Nanobody design against a Bacillota HMA domain-containing protein

Target, the HMA domain-containing protein, possibly one domain of it: MVQVTLEIDGMMCGMCEAHVGDAIRKQLPEARKVSASAGKGEVRFLLENELPKPMLEHELHRAIDPLGYRLLSVAIGEPEVKKGFFHFGA

Starting nanobody, numbered sequentially along the chain rather than by an antibody scheme: QVQLVESGGGLVQAGGSLRLSCAASGSTSSIRYMGWYRQAPGKQRELVAVINSDGVTAYADSVEGRSTISSDNAKNTVYLQLSSLKPEDTAVYYCNALGASGRSGGGLDSYWGQGTQVTVSS

Structure prediction before any mutation:
Amino acid sequence: MVQVTLEIDGMMCGMCEAHVGDAIRKQLPEARKVSASAGKGEVRFLLENELPKPMLEHELHRAIDPLGYRLLSVAIGEPEVKKGFFHFGA
Amino acid sequence: QVQLVESGGGLVQAGGSLRLSCAASGSTSSIRYMGWYRQAPGKQRELVAVINSDGVTAYADSVEGRSTISSDNAKNTVYLQLSSLKPEDTAVYYCNALGASGRSGGGLDSYWGQGTQVTVSS
Repeated sequence: MVQVTLEIDGMMCGMCEAHVGDAIRKQLPEARKVSASAGKGEVRFLLENELPKPMLEHELHRAIDPLGYRLLSVAIGEPEVKKGFFHFGA
Repeated sequence: QVQLVESGGGLVQAGGSLRLSCAASGSTSSIRYMGWYRQAPGKQRELVAVINSDGVTAYADSVEGRSTISSDNAKNTVYLQLSSLKPEDTAVYYCNALGASGRSGGGLDSYWGQGTQVTVSS
């Protein structure tokens, strides 16, 4: 399982967060725990199987570009460890 | 479940061409991506090419301009056309498919063929 982290320009509000999240889930139905933050300009999600990065980038451009946002970067890495303070009681 | 059968490998002279085929059977409607990987002796398996269900392709740098992946959806078959072959292209070529899983968490299941040997002589 890998974590994908996107840097996106132009995502300004909570409705933009929902639109980007919905577009990613539609384009990549295998994506899990999709989370978008307009304040950070960031989207994160999990994949069980790593796609070749050029194909992943293509899929993400297809989801994001029609919304009018700009995909600045795609990073693939290990899932972040749960932080006790902010995940307290979850 | 998905079964993959490769064919088309063999011995070819440098500068020659070869067309590999991979026929998929079983639960083929679940396939989202198909691709080719290769493994030379003593090396790790590496990507060659991948194609998605919409026909969009991506290639490794090592084969860009010398390979073409394509699909025939009516036959559930993908092809890898190799051209301008070099001795360093000698490897076992594996077909791979990633299909949507039936698990509640989502994800993709990975399926592999048995591999087909490509040998390029100088």

Every structure and outcome here is computed, and none comes from an experiment.

Once p.Tyr33Trp is in the sequence, predicted affinity is lower than that of the starting design, the first incumbent. In CDR1, Tyr33 hydrogen-bonds to target Glu30 and Glu59 and rests against Leu51 and Met55. The variant cannot be placed reliably, perhaps because tryptophan is larger and lacks the hydroxyl.

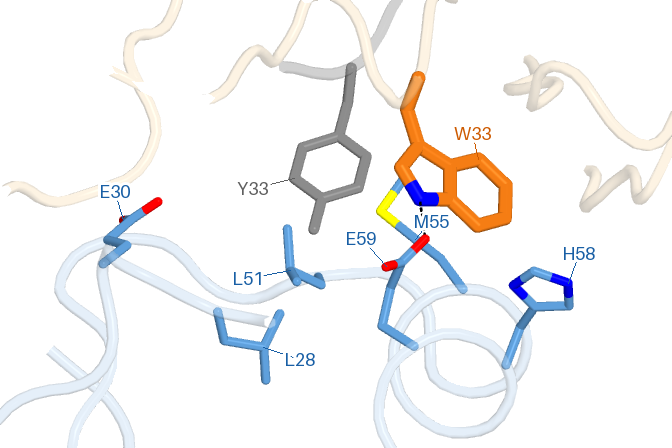
Binder p.Tyr33Trp near target Glu30, Leu51, Met55 and Glu59, with the old side chain gray, the new one orange and target residues blue. Only one of the repeated predictions is pictured each time, with dashes for its possible hydrogen bonds; a bond that most other predictions lack is treated as absent in the text.

Next, p.Gly106Arg in CDR3 versus the incumbent: they are predicted to bind about the same. Glycine grazes target Glu48, while arginine lies against target Arg32. Repulsion between the like charges may cancel the added contact. Gly106 stays.

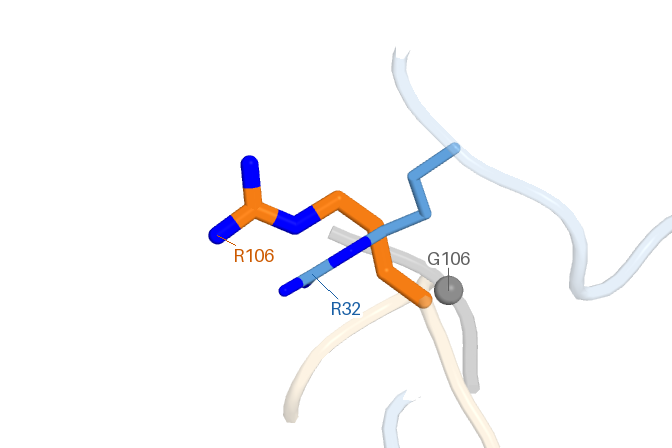
Binder p.Gly106Arg beside target Arg32.

Carrying p.Arg32Lys + p.Ser104Phe + p.Leu108Phe, the binder is predicted to bind better, and it becomes the incumbent. Lys32 keeps the salt bridge to target Glu30 and lies against it, giving up arginine's contacts with Pro29 and the Gln27 backbone. Neither residue at 104 makes steady contact. Phe108 meets target Glu30 and Asn49 as leucine did, here without the backbone hydrogen bond, and binder Tyr33 loses its bond to Glu30. These contacts do not explain the gain, and no single mutation can take the credit.

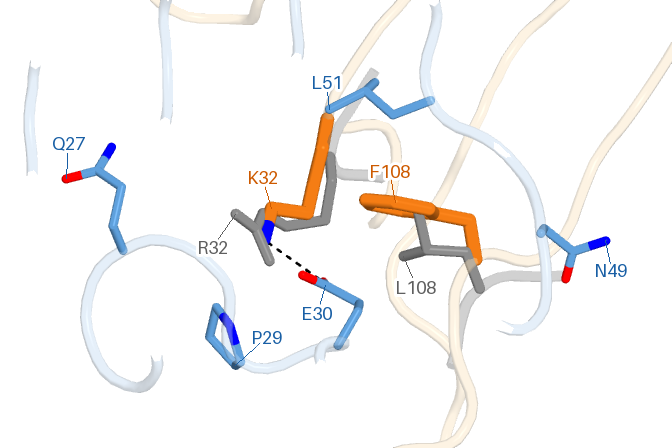
Binder p.Leu108Phe and p.Arg32Lys with target Gln27, Pro29, Glu30 and Asn49.

With p.Leu98Phe, the modelled grip on the target is far worse. Leu98, at the base of CDR3, makes a hydrophobic contact with target Leu51. The variant has no dependable placement, and a rigid ring may be too bulky here.

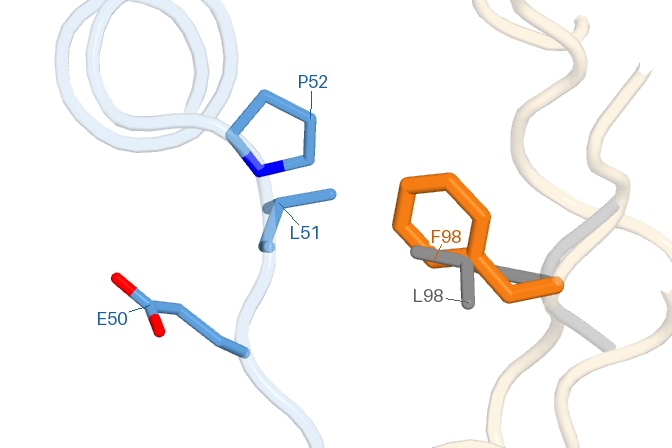
Binder p.Leu98Phe, laid onto the earlier pose, near target Glu50, Leu51 and Pro52.

Once p.Gly107Arg is in, predicted affinity is much lower. Gly107 brushes target Glu30 and Glu48, acids that could in principle pair with arginine, yet the variant's binding mode is uncertain. CDR3 may need glycine's small size or backbone freedom here.

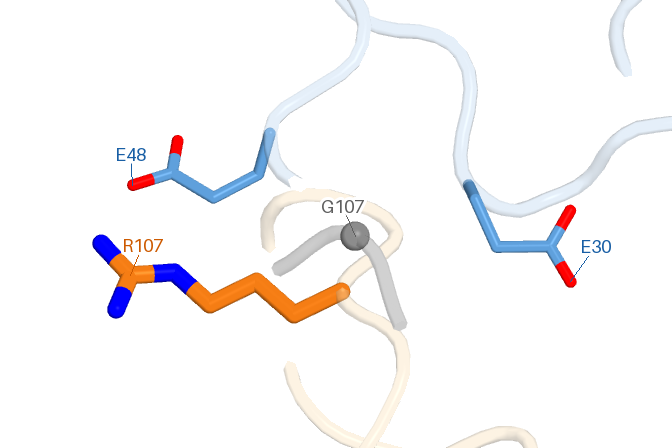
Binder p.Gly107Arg near target Glu30 and Glu48.

So, p.Asp54Glu versus the incumbent: the variant is predicted to bind tighter, and it takes over. Both acids form a salt bridge from CDR2 to Arg62 on the target's helix. Glutamate reaches farther, but the unchanged pairing leaves the gain unexplained.

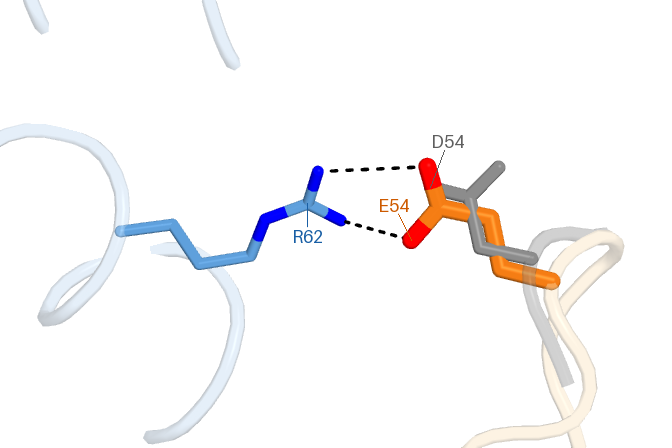
Binder p.Asp54Glu beside target Arg62.

Carrying p.Tyr33Gln + p.Ala58Val + p.Ser110Tyr, the binder is expected to bind far worse. In the incumbent, Tyr33 meets target Leu51, Met55 and Glu59, Ala58 touches Pro54, and Ser110 touches Asn49. The variant cannot be positioned with confidence. Removing the ring at 33 is a plausible cause, but the two enlarged side chains could also contribute.

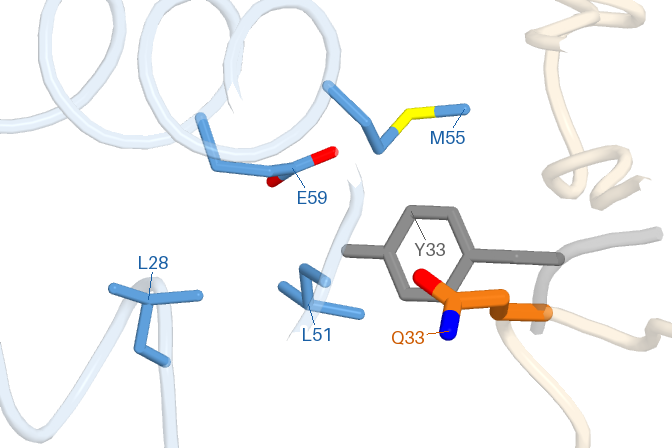
Binder p.Tyr33Gln near target Leu28, Leu51, Met55 and Glu59.

With p.Ala100Val, the predicted grip is much weaker. Alanine in CDR3 only skims target Glu30. Valine skims both Pro29 and Glu30, while binder Ser110 loses contact with Asn49. A branched, nonpolar group offers the carboxylate no partner and may displace the loop.

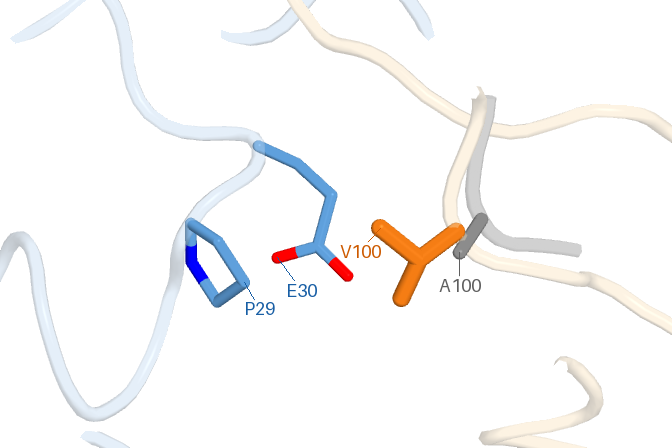
Binder p.Ala100Val near target Pro29 and Glu30.

Once p.Tyr59Val is in CDR2, computed affinity is lower. Tyrosine grazes target Pro54, and valine has no steady contact. Farther away, binder Gly105 loses its backbone hydrogen bond to target Arg32 and Ser110 leaves Asn49, which suggests an indirect effect on how the nanobody sits.

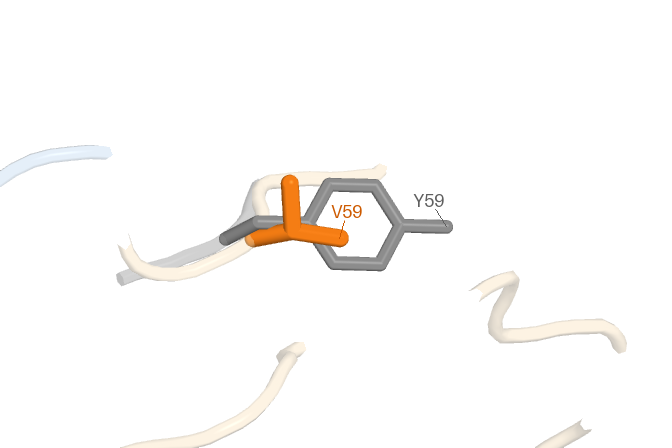
Binder p.Tyr59Val, with no target residue close enough to be drawn.

Now p.Phe108Tyr versus the incumbent: the variant is predicted to bind far more weakly. In the incumbent's model, Phe108 lies against target Glu30 and Leu47, with backbone hydrogen bonds to Glu48 and Asn49. Tyrosine gains a hydrogen bond to Glu30 and keeps Asn49, but loses Leu47 and Glu48. Binder Lys32 also stops resting against Glu30, and Ser110 against Asn49. Accommodating the hydroxyl seems to cost more than its bond returns.

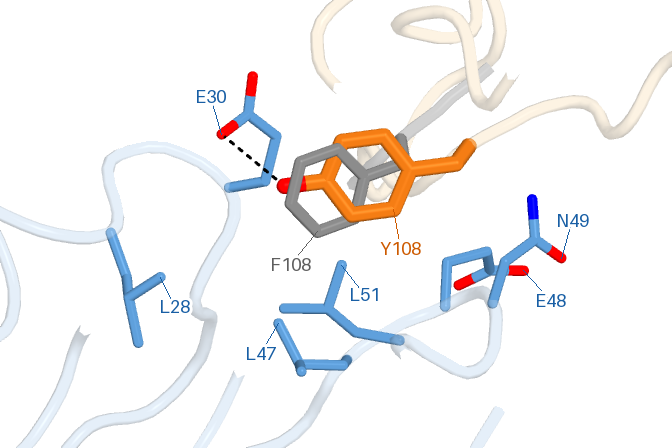
Binder p.Phe108Tyr among target Glu30, Leu47, Glu48 and Asn49.

Carrying p.Ala100Ser, the binder is predicted to bind better and replaces the incumbent. Where alanine hardly reaches target Glu30, serine sits against it and forms a hydrogen bond. Together with the valine result, this suggests a site suited to a small polar side chain.

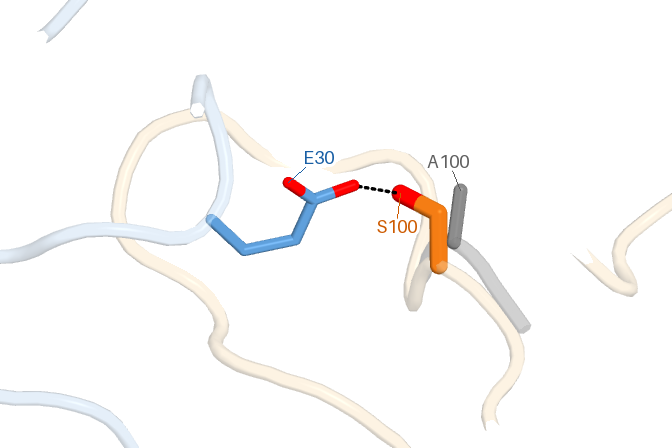
Binder p.Ala100Ser beside target Glu30.

With p.Thr57Ile + p.Ala58Pro + p.Leu98Pro, the modelled grip is far worse. Before the change, Thr57 brushes target Met55, Ala58 contacts Pro54 and Met55, and Leu98 contacts Leu51. No trustworthy arrangement emerges afterward. Proline removes a backbone hydrogen-bond donor and could distort the strands flanking these loops, though the step isolates no cause.

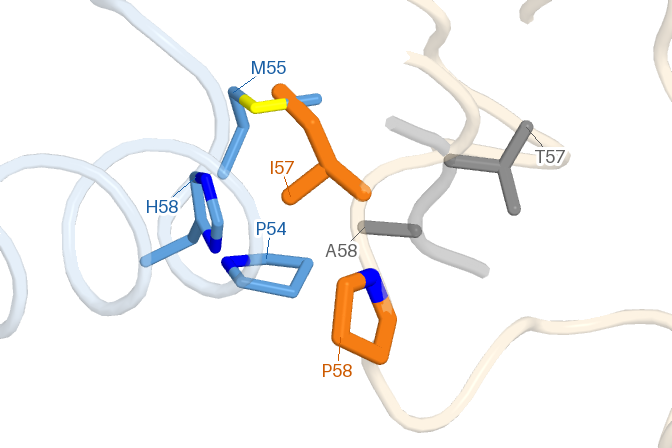
Binder p.Ala58Pro and p.Thr57Ile, laid onto the earlier pose, near target Pro54, Met55 and His58.

Once p.Thr28Ile + p.Ala58Thr + p.Phe104Gly are in, predicted affinity is lower. Position 28 makes no steady contact either way, and Thr58 keeps alanine's contacts with target Pro54 and Met55. Phe104 by now rests on target Pro29, which glycine scarcely reaches. That lost packing may matter, but the other mutations cannot be excluded.

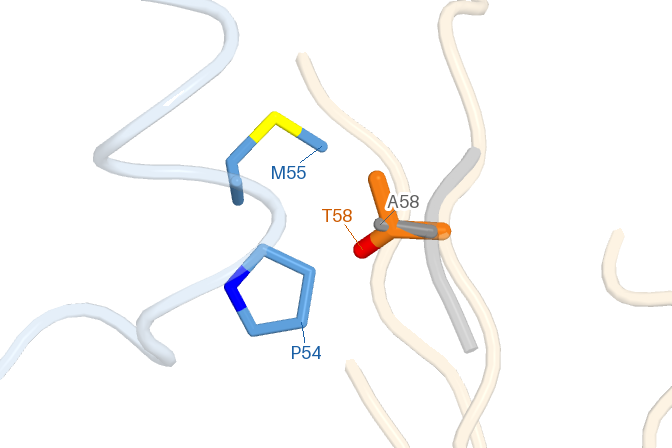
Binder p.Ala58Thr beside target Pro54 and Met55.

So, p.Glu54Asn versus the incumbent: predicted binding is about equal, and Glu54 stays. Neutral asparagine gives up the salt bridge to target Arg62 and makes no steady contact. The bridge therefore appears dispensable, and it is a poor explanation for glutamate's earlier advantage over aspartate.

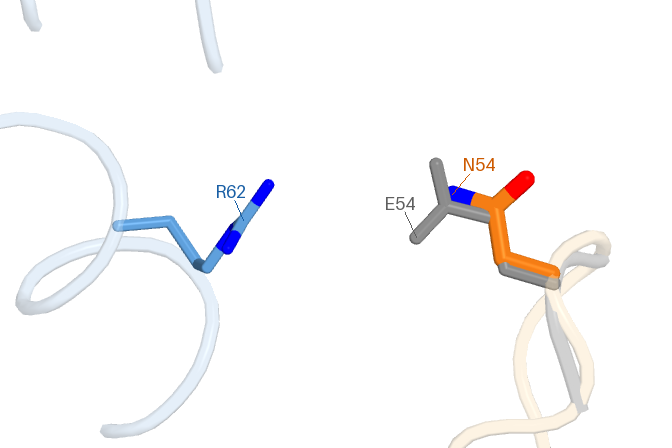
Binder p.Glu54Asn near target Arg62.

Carrying p.Ser110Pro, the binder is expected to bind like the incumbent, which is retained. Both residues touch target Asn49. Binder Gly105 gains a backbone hydrogen bond with target Ala31 and Phe108 gains contact with Leu51, while Ala58 loses Met55. These shifts may balance out.

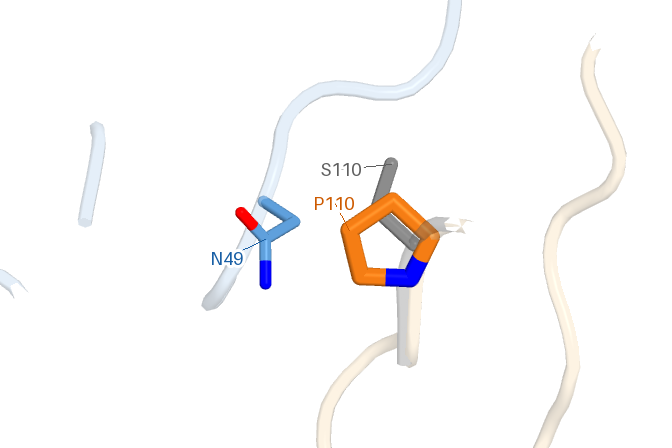
Binder p.Ser110Pro beside target Asn49.

With p.Glu54Arg + p.Phe104Pro + p.Phe108Ala, the predicted grip is far worse, and the variant's position on the target is unresolved. The mutations put a positive charge where glutamate paired with target Arg62, and remove the rings that met Pro29, Glu30 and Leu47. Repulsion, lost packing or a stiffer CDR3 could each contribute.

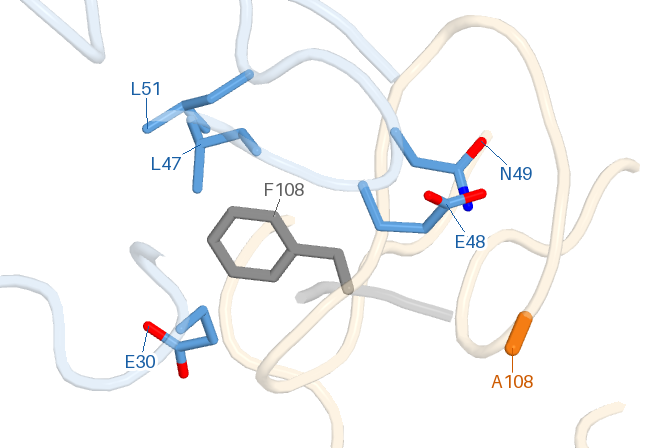
Binder p.Phe108Ala, laid onto the earlier pose, near target Glu30, Leu47, Glu48 and Asn49.

Once p.Ile51Phe is in CDR2, predicted affinity is lower. Both side chains make only marginal contact with target Met55, so the contacts do not account for the drop. Ile51 stays.

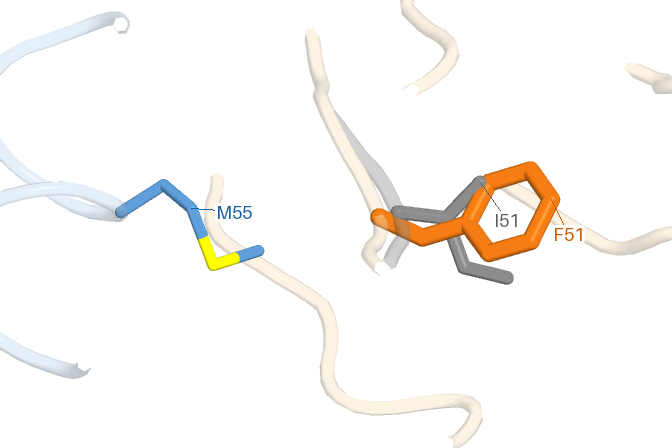
Binder p.Ile51Phe near target Met55, with the old binder laid onto the new pose.

The best design overall carries p.Arg32Lys + p.Asp54Glu + p.Ala100Ser + p.Ser104Phe + p.Leu108Phe. It has a confidently modelled interface and is predicted to bind far better than the starting nanobody.

Final sequence: QVQLVESGGGLVQAGGSLRLSCAASGSTSSIKYMGWYRQAPGKQRELVAVINSEGVTAYADSVEGRSTISSDNAKNTVYLQLSSLKPEDTAVYYCNALGSSGRFGGGFDSYWGQGTQVTVSS

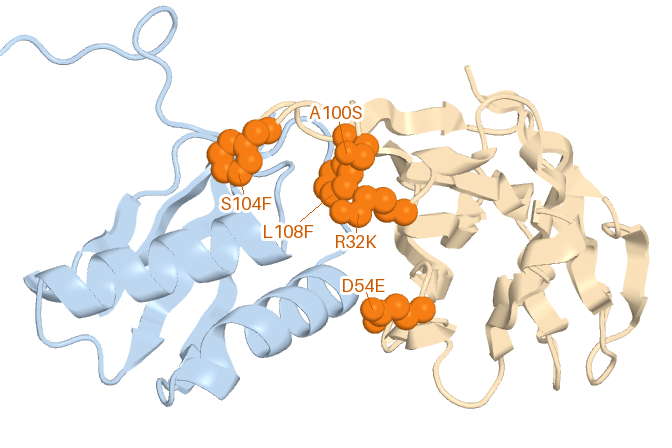
The final complex, with the target pale blue, the binder pale orange and side chains that differ from the start as orange spheres.

The predictions favor a binder that covers two neighboring parts of this target. One is the largely hydrophobic patch of Leu51, Pro52, Pro54 and Met55. Binder Tyr33, framework Leu47, Val50, Ala58 and Leu98 cover it, while Val56 meets target His58, and Tyr33 and Asn52 hydrogen-bond to target Glu59. Tyrosine is preferred to tryptophan at 33, and leucine to phenylalanine at 98. Alanine is the safest choice at 58, although its replacements appear only in combinations.

The other part comprises target Pro29 and Glu30 and the stretch from Leu47 to Asn49. Here the favored design offers Glu30 a positive charge from Lys32, a small hydroxyl-bearing side chain at 100 and a backbone hydrogen bond from Gly107. Phe104 covers Pro29, and Phe108 spans Glu30 and Leu47, with phenylalanine clearly preferred to tyrosine.

The predictions allow more freedom at binder positions 54 (glutamate or asparagine), 106 (glycine or arginine) and 110 (serine or proline). They disfavor valine at 100, arginine at 107, and the tested replacements of Ile51 and Tyr59, even though those last two residues hardly contact the target. Overall, they favor modest changes that preserve the existing fit, since added bulk or a new hydrogen bond can come at the expense of neighboring contacts.